# Side-chain replacements in a minibinder against an alphaproteobacterial acyltransferase

The binder covers a largely helical surface near the N terminus of an acyltransferase from Alphaproteobacteria. This surface runs from a hydrophobic stretch, through polar and charged side chains, to neighbouring loops. The 78-residue binder meets it with helices 1 and 3 and an N-terminal loop. All complexes are modelled, and every binding outcome is a prediction drawn from them.

Target sequence: MKSLARKILGGGPVRAVTLFICGLLYNVGRLASYCRARALFPGSDLVCHWSSEIKCPQNITLGKRVIIGSQCTIGAVAPVYLGDDVLLSKNVFIDTGTADISTPVPYAKLSKPIRIEDGVWIGAGAMIMAGVTIGRNSIVAAGTIVRKSVPADSFVTSERPRVQPFRA

Starting binder sequence: SFDYYDDEDEFMQSLDEIDDVIDLLADSDPEYAKFLKKAVKEMRKYVKKHYDNPDDAMFITFVITVLQLIVLELLLKR

Folding the sequences together gives this model.
Amino acid sequence: MKSLARKILGGGPVRAVTLFICGLLYNVGRLASYCRARALFPGSDLVCHWSSEIKCPQNITLGKRVIIGSQCTIGAVAPVYLGDDVLLSKNVFIDTGTADISTPVPYAKLSKPIRIEDGVWIGAGAMIMAGVTIGRNSIVAAGTIVRKSVPADSFVTSERPRVQPFRA
Amino acid sequence: SFDYYDDEDEFMQSLDEIDDVIDLLADSDPEYAKFLKKAVKEMRKYVKKHYDNPDDAMFITFVITVLQLIVLELLLKR
Repeated sequence: MKSLARKILGGGPVRAVTLFICGLLYNVGRLASYCRARALFPGSDLVCHWSSEIKCPQNITLGKRVIIGSQCTIGAVAPVYLGDDVLLSKNVFIDTGTADISTPVPYAKLSKPIRIEDGVWIGAGAMIMAGVTIGRNSIVAAGTIVRKSVPADSFVTSERPRVQPFRA
Repeated sequence: SFDYYDDEDEFMQSLDEIDDVIDLLADSDPEYAKFLKKAVKEMRKYVKKHYDNPDDAMFITFVITVLQLIVLELLLKR
């Protein structure tokens, strides 16, 4: 009796119902993710979280067993190729759009294709700039901005953060 | 490093959350709570055998969602 009353008054039942409702919404999201991936890419086995933005899916070529995490952006105004077993972690940015800065403002729009070869893993929050190819079996560390093409079997990292004393 | 969420763990978490809500209903309708607990138990067994097949994983997701809706309806009718 006392334990049940404390659960009701102390947030126990509210907590259980809240987590249950969030779990239901999560599963609806999984169904939506599945259905959208099949609608955009019929016949594919793509796993793509529903929160990810897919622009110009007709210009995207997919291998098998591709996984696109949550909150990714794929802008395929120019072609984007994702090979077999490519894994995009959350918050990955792949956009073929850029600007021709040799022109006066406002700059002309320019698009360059992107290729992510077989077996590549792109870490969370990484950005792949227009015109880049990431060679097979490479790993792009989280938060890396890749401005130039990367050979196969590479590990791409950013410069380590500087750590300095700070005192008040 | 990358923390890829395992579909089996997500399914089991959903079933745990369902169990917790069934426990809230148990005092008011113990026979129905017992029935729902049995359904969850059978679903856990199915998940363990089938979670890694993509078509089966979608079927599991659908069935768990239906179970969640049934439990939600009972919760709202209290």

Each trial modifies the baseline, meaning the best design so far. Replaced positions always belong to the binder.

## Helix 1 and the N-terminal loop

Trial 1 replaces D with Q at position 7 and F with Q at position 11, both in helix 1. In a word, the predicted effect is neutral, and the baseline stays. Position 7 trades its salt bridge with target R30 for packing against that residue, while position 11 leaves R30 and hydrogen-bonds to target N27. The new contacts may offset those lost.

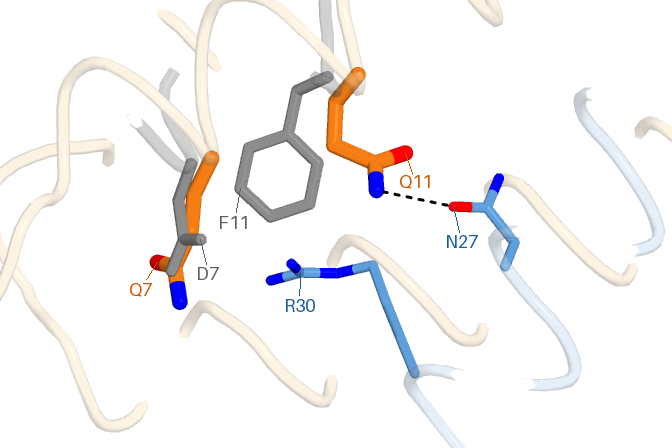
D to Q at position 7 and F to Q at position 11 near target N27 and R30, with old side chains gray, new ones orange and target residues blue. Throughout, dashed lines are the polar contacts of just the one model drawn; the text goes by what most predictions agree on, which may be fewer bonds.

Trial 2 changes F to L at loop position 2 and F to N at position 62 in helix 3. The pair weakens predicted binding and is dropped. Binder F2 packs against target L87 and W121, whereas leucine finds no steady partner. Position 62 only grazes target L31 in either form, so the cost cannot be assigned from contacts alone.

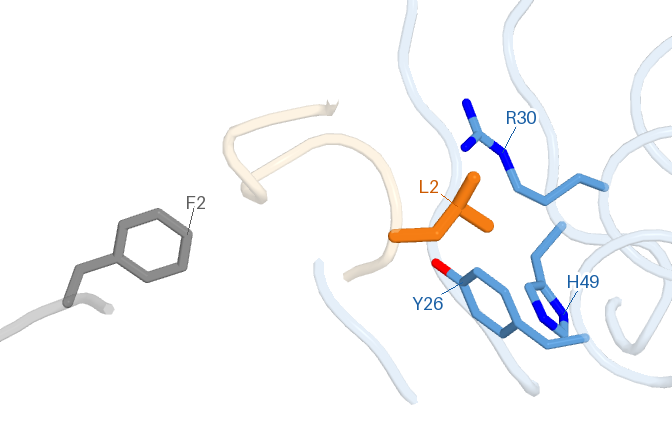
F to L at position 2, with the old binder overlaid on the new pose and target Y26, R30 and H49 drawn.

Trial 3, E to F at position 17 in helix 1, gives a predicted affinity loss and is not kept. Glutamate lies against target L19, but phenylalanine contacts target A5 and F20 instead. Binder I18 also loses target F20, and binder L24 loses target P13, suggesting that this ring unsettles the packing along the helix.

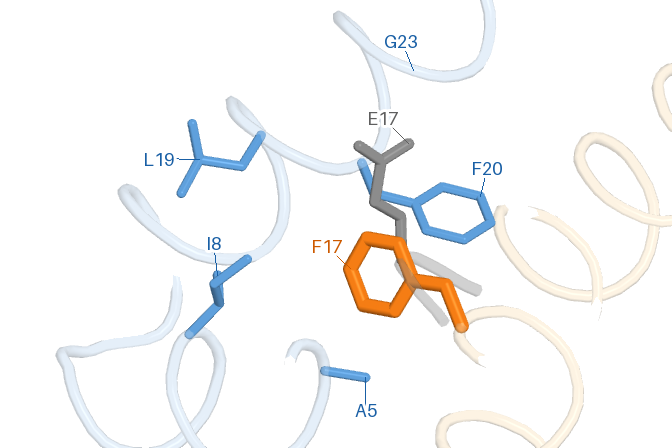
E to F at position 17, with target A5, I8, L19, F20 and G23.

Trial 4 makes four replacements in helix 1: E to L at position 10, E to F at 17, V to L at 21 and D to F at 27. The prediction is much worse, and the set is discarded. No reliable complex emerges. In the baseline, binder E10 hydrogen-bonds to target Y26 and forms a salt bridge with R30, neither of which a leucine side chain can do. That may contribute, as may the phenylalanine at 17 or crowding at 21, which faces target F20.

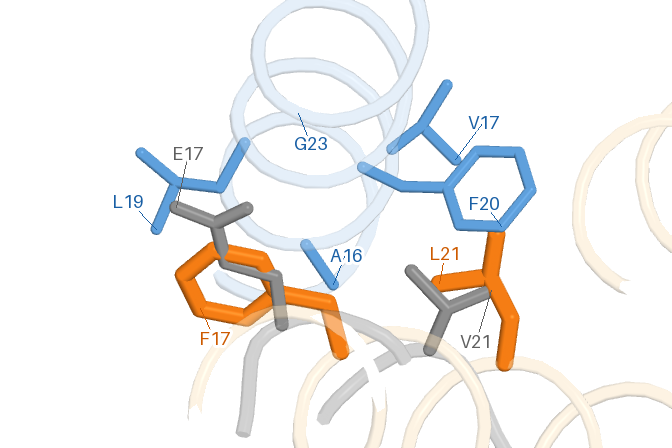
V to L at position 21 and E to F at position 17, with target A16, V17, L19, F20 and G23.

## The surface around target F20 and L24

Trial 5 replaces L with H at position 72 in helix 3. The binder is predicted to bind less well, so leucine stays. Both residues pack against target F20, but the more polar histidine probably suits this hydrophobic patch less. The distant salt bridge between binder D7 and target R30 also disappears.

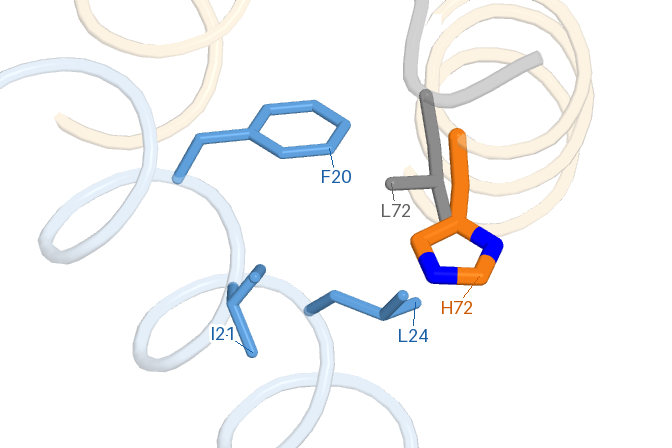
L to H at position 72, with target F20, I21 and L24.

Trial 6, Q to F at position 68 in helix 3, gives a predicted affinity gain and becomes the baseline. Glutamine packs against target F20 and L24 and hydrogen-bonds to N27. Phenylalanine gives up that bond but lies across F20, G23, L24 and N27, plausibly filling the space left open by the glycine. Binder V21 gains target A16 and binder P54 gains target V47, while binder E10 and I18 lose their packing on target Y26 and F20, respectively.

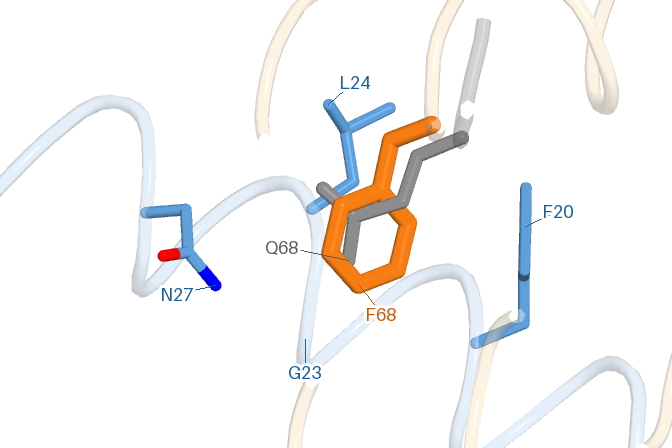
Q to F at position 68, with target F20, G23, L24 and N27.

Trial 7 changes Y to I at position 5, D to E at 20, L to V at 24 and I to K at 64. The computed outcome is far worse, and the baseline holds. The binder has no dependable pose. In the baseline, binder Y5 packs against and hydrogen-bonds with target R30 and H49, and binder L24 rests on target P13. Lysine at 64 also brings charge to a hydrophobic position near target N27, but no single cause is isolated.

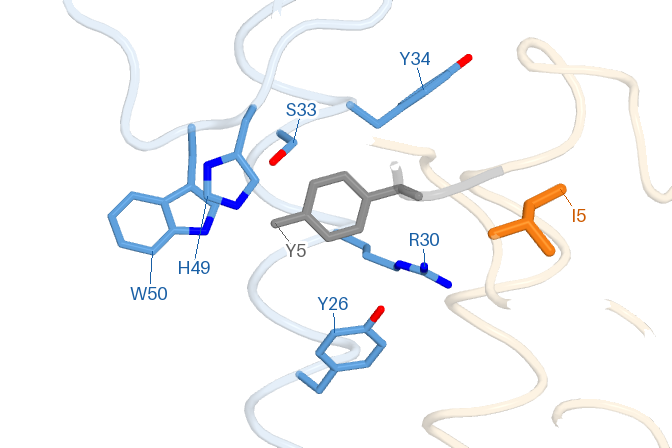
Y to I at position 5, with target Y26, R30, S33, Y34, H49 and W50.

Trial 8 replaces L with M at position 72. Modelled binding is essentially unchanged, and leucine is retained. Methionine preserves the packing on target F20. Together with the histidine result, this suggests that nonpolar character matters here more than leucine's exact shape.

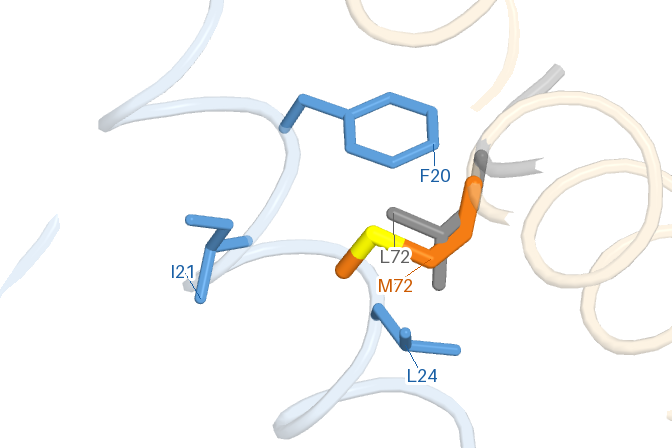
L to M at position 72, with target F20, I21 and L24.

## The N-terminal loop and the surface around target R30

Trial 9, F to A at position 2 and Y to W at position 5, gives predicted parity and is not carried forward. Both positions lose steady contact with the target, while binder Y4 picks up target V47. The loop's original contacts therefore appear dispensable, which hints that position 62 contributes to the loss in trial 2.

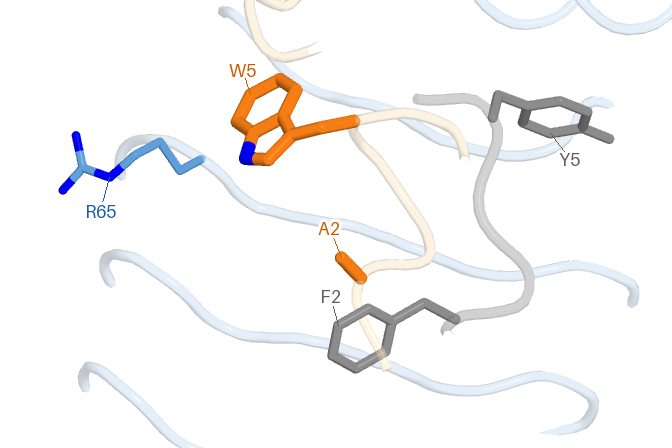
Y to W at position 5 and F to A at position 2, with the old binder overlaid on the new pose and target R65 drawn.

Trial 10 changes Y to F at position 4, E to M at 17, T to I at 61 and L to F at 72. The prediction is worse, and none is kept. Position 4 retains target I67 and trades L87 for G69, while methionine stays on target L19. Position 61 adds target Y34 to R30 and L31, and position 72 adds target L24 to F20. Binder P54 loses target V47, but the otherwise broader contacts do not explain the decline.

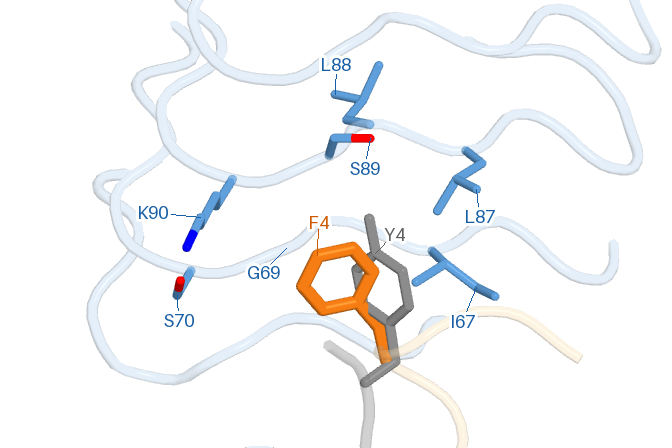
Y to F at position 4, with target I67, G69, L87 and nearby residues.

Trial 11 changes F to E at position 11, D to H at 20, T to V at 61 and F to V at 68. The binder is expected to bind far less well, and the set is rejected. The model cannot place it reliably. The replacements remove the rings lying against target R30 and across the F20 to N27 patch. Valine at 68 offers neither phenylalanine's breadth nor glutamine's hydrogen bond, one possible cause among several.

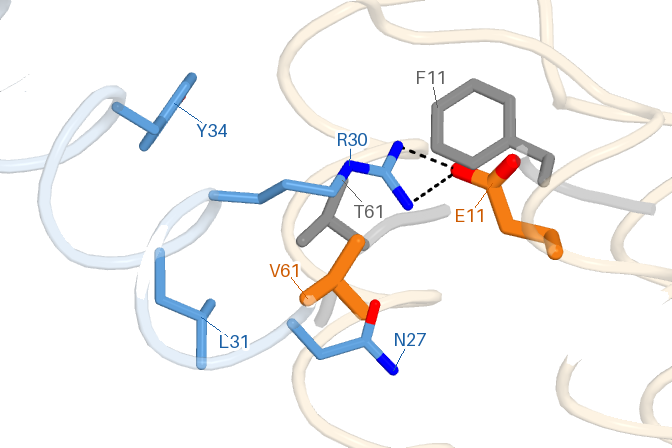
T to V at position 61 and F to E at position 11, with target N27, R30, L31 and Y34.

Trial 12 combines Y to F at position 5, D to L at 20, V to A at 21 and T to W at 61. Predicted affinity falls sharply, leaving the baseline in place. Position 5 loses its hydrogen bonds but packs more widely, and target A16 passes from binder position 21 to positions 20 and 24. Tryptophan leaves target L31 and spreads over Y26, N27, R30 and Y34. Binder F11 loses target R30 and binder Y4 loses target I67, so the bulky ring may be displacing its neighbours.

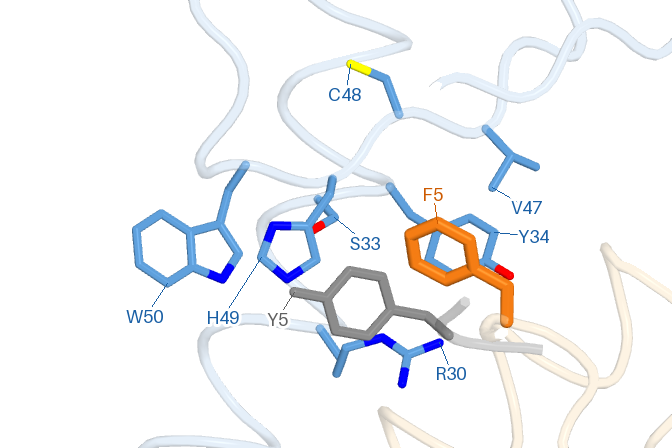
Y to F at position 5, with target R30, V47, C48, H49 and nearby residues.

## Helices 1 and 3 along the target's hydrophobic stretch

Trial 13 replaces L with Q at position 69 in helix 3. The prediction is much worse, so leucine remains. Binder L69 packs against target L24, and with glutamine no credible pose is found. A polar amide probably cannot sustain this hydrophobic contact, although an effect on the binder's own fold is also possible.

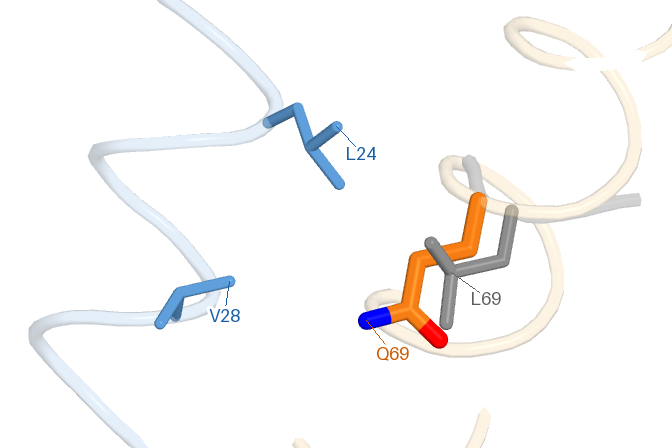
L to Q at position 69, with target L24 and V28.

Trial 14 replaces E with Y at position 17. Predicted binding is about the same, and the baseline stays. Tyrosine keeps target L19 and also reaches G23. Aromatic size alone thus seems not to explain the phenylalanine result of trial 3, although the baselines differ. A polar tip or continued contact with L19 may matter.

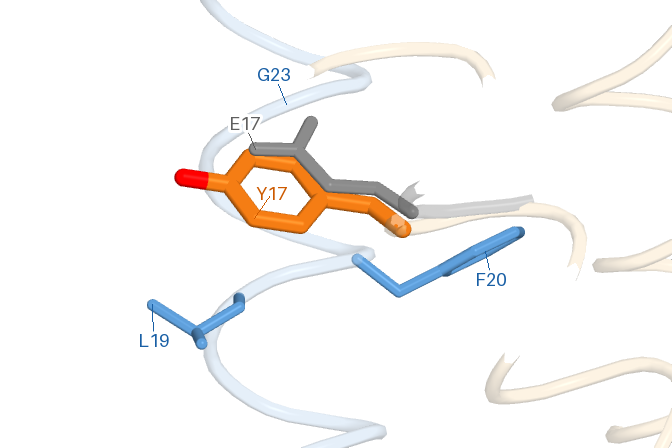
E to Y at position 17, with target L19, F20 and G23.

Trial 15 combines E to L at position 17, L to A at 24, A to K at 57 and L to I at 72. The variant shows a predicted affinity loss and is set aside. Leucine only brushes target L19, F20 and G23, alanine no longer holds target P13, and binder V21 loses target A16. Lysine packs against target Y34 and isoleucine keeps F20, but these apparently do not offset the looser helix 1.

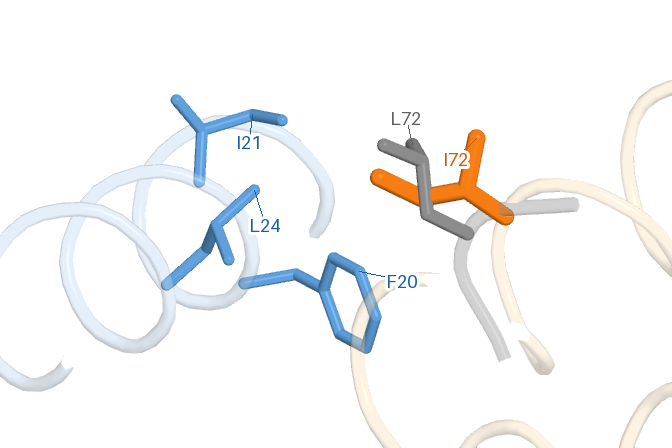
L to I at position 72, with target F20, I21 and L24.

## Helix 3 and the edges of the interface

Trial 16 changes E to Q at position 17, P to V at 54, T to V at 65 and F back to Q at 68. The predicted result is better, and this becomes the baseline. Binder Q17 keeps target L19, and binder V54 adds target Y34 and D45 to V47. Binder V65 packs against target N27, which threonine only grazed, and binder Q68 recovers its hydrogen bond to N27. Binder Y5 gains target V47 and binder I18 regains target F20, while binder F2 loses target L87 and binder V21 loses target A16. The valines may improve the fit of helix 3, but the gain belongs to the whole set.

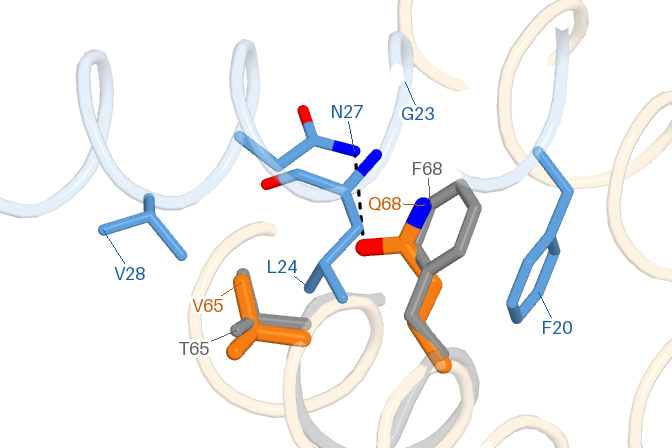
F to Q at position 68 and T to V at position 65, with target F20, G23, L24, N27 and V28.

Trial 17 changes D to R at loop position 3 and D to S at position 27 in helix 1. The pair strengthens predicted binding and is kept. Binder D3 only skims target I67, and neither new residue contacts the target steadily. Contacts do not explain the gain, though reducing the binder's large negative charge may play a part.

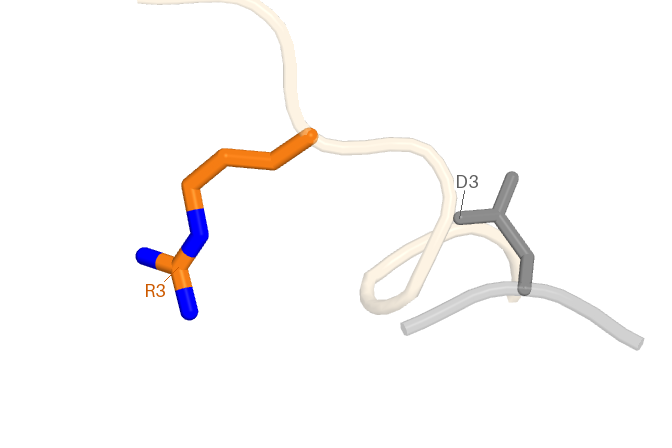
D to R at position 3, with the old binder overlaid on the new pose and no target residue close enough to draw.

## The resulting complex

The design from trial 17 is the best overall, with a confidently modelled interface and far better predicted binding than the start. It differs from the starting binder by R3, Q17, S27, V54 and V65.

Final binder sequence: SFRYYDDEDEFMQSLDQIDDVIDLLASSDPEYAKFLKKAVKEMRKYVKKHYDNVDDAMFITFVIVVLQLIVLELLLKR

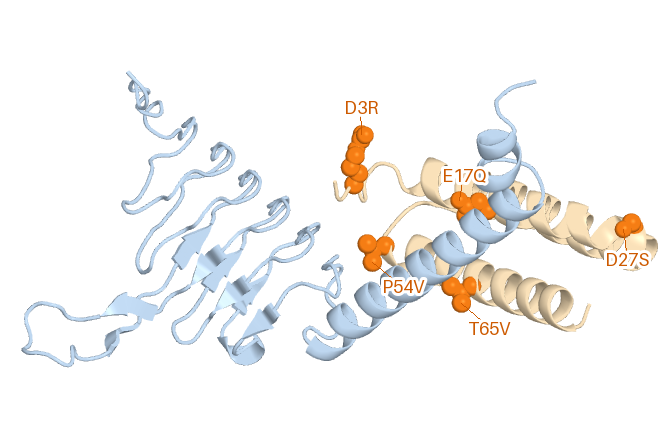
The final complex, with the target pale blue, the binder pale orange and side chains that differ from the start as orange spheres.

## What the target favors

The predictions favor nonpolar cover for the target's hydrophobic stretch. Binder I18, V21, V71 and L72 surround target F20, while binder L69, L24 and L75 meet target L24, P13 and V17, respectively. Position 72 accepts leucine or methionine. Position 68 works with phenylalanine, or with glutamine in the final combination, and position 17 accommodates polar-tipped residues that stay on target L19.

Further along, the favored design matches polar groups. Binder S14 and Q68 hydrogen-bond to target N27, and binder E10 to target Y26. Binder D7 and E10 form salt bridges with target R30, and binder D55 with target R38. Binder F11, V54, M58, T61, F62 and V65 pack around this region, whereas the contacts of loop positions 2 and 5 appear optional.

The predictions most clearly disfavor glutamine at 69, followed by histidine at 72 and phenylalanine at 17. Tryptophan at 61, smaller residues at 24 and loss of E10 also warrant caution, although each is tested only alongside other replacements.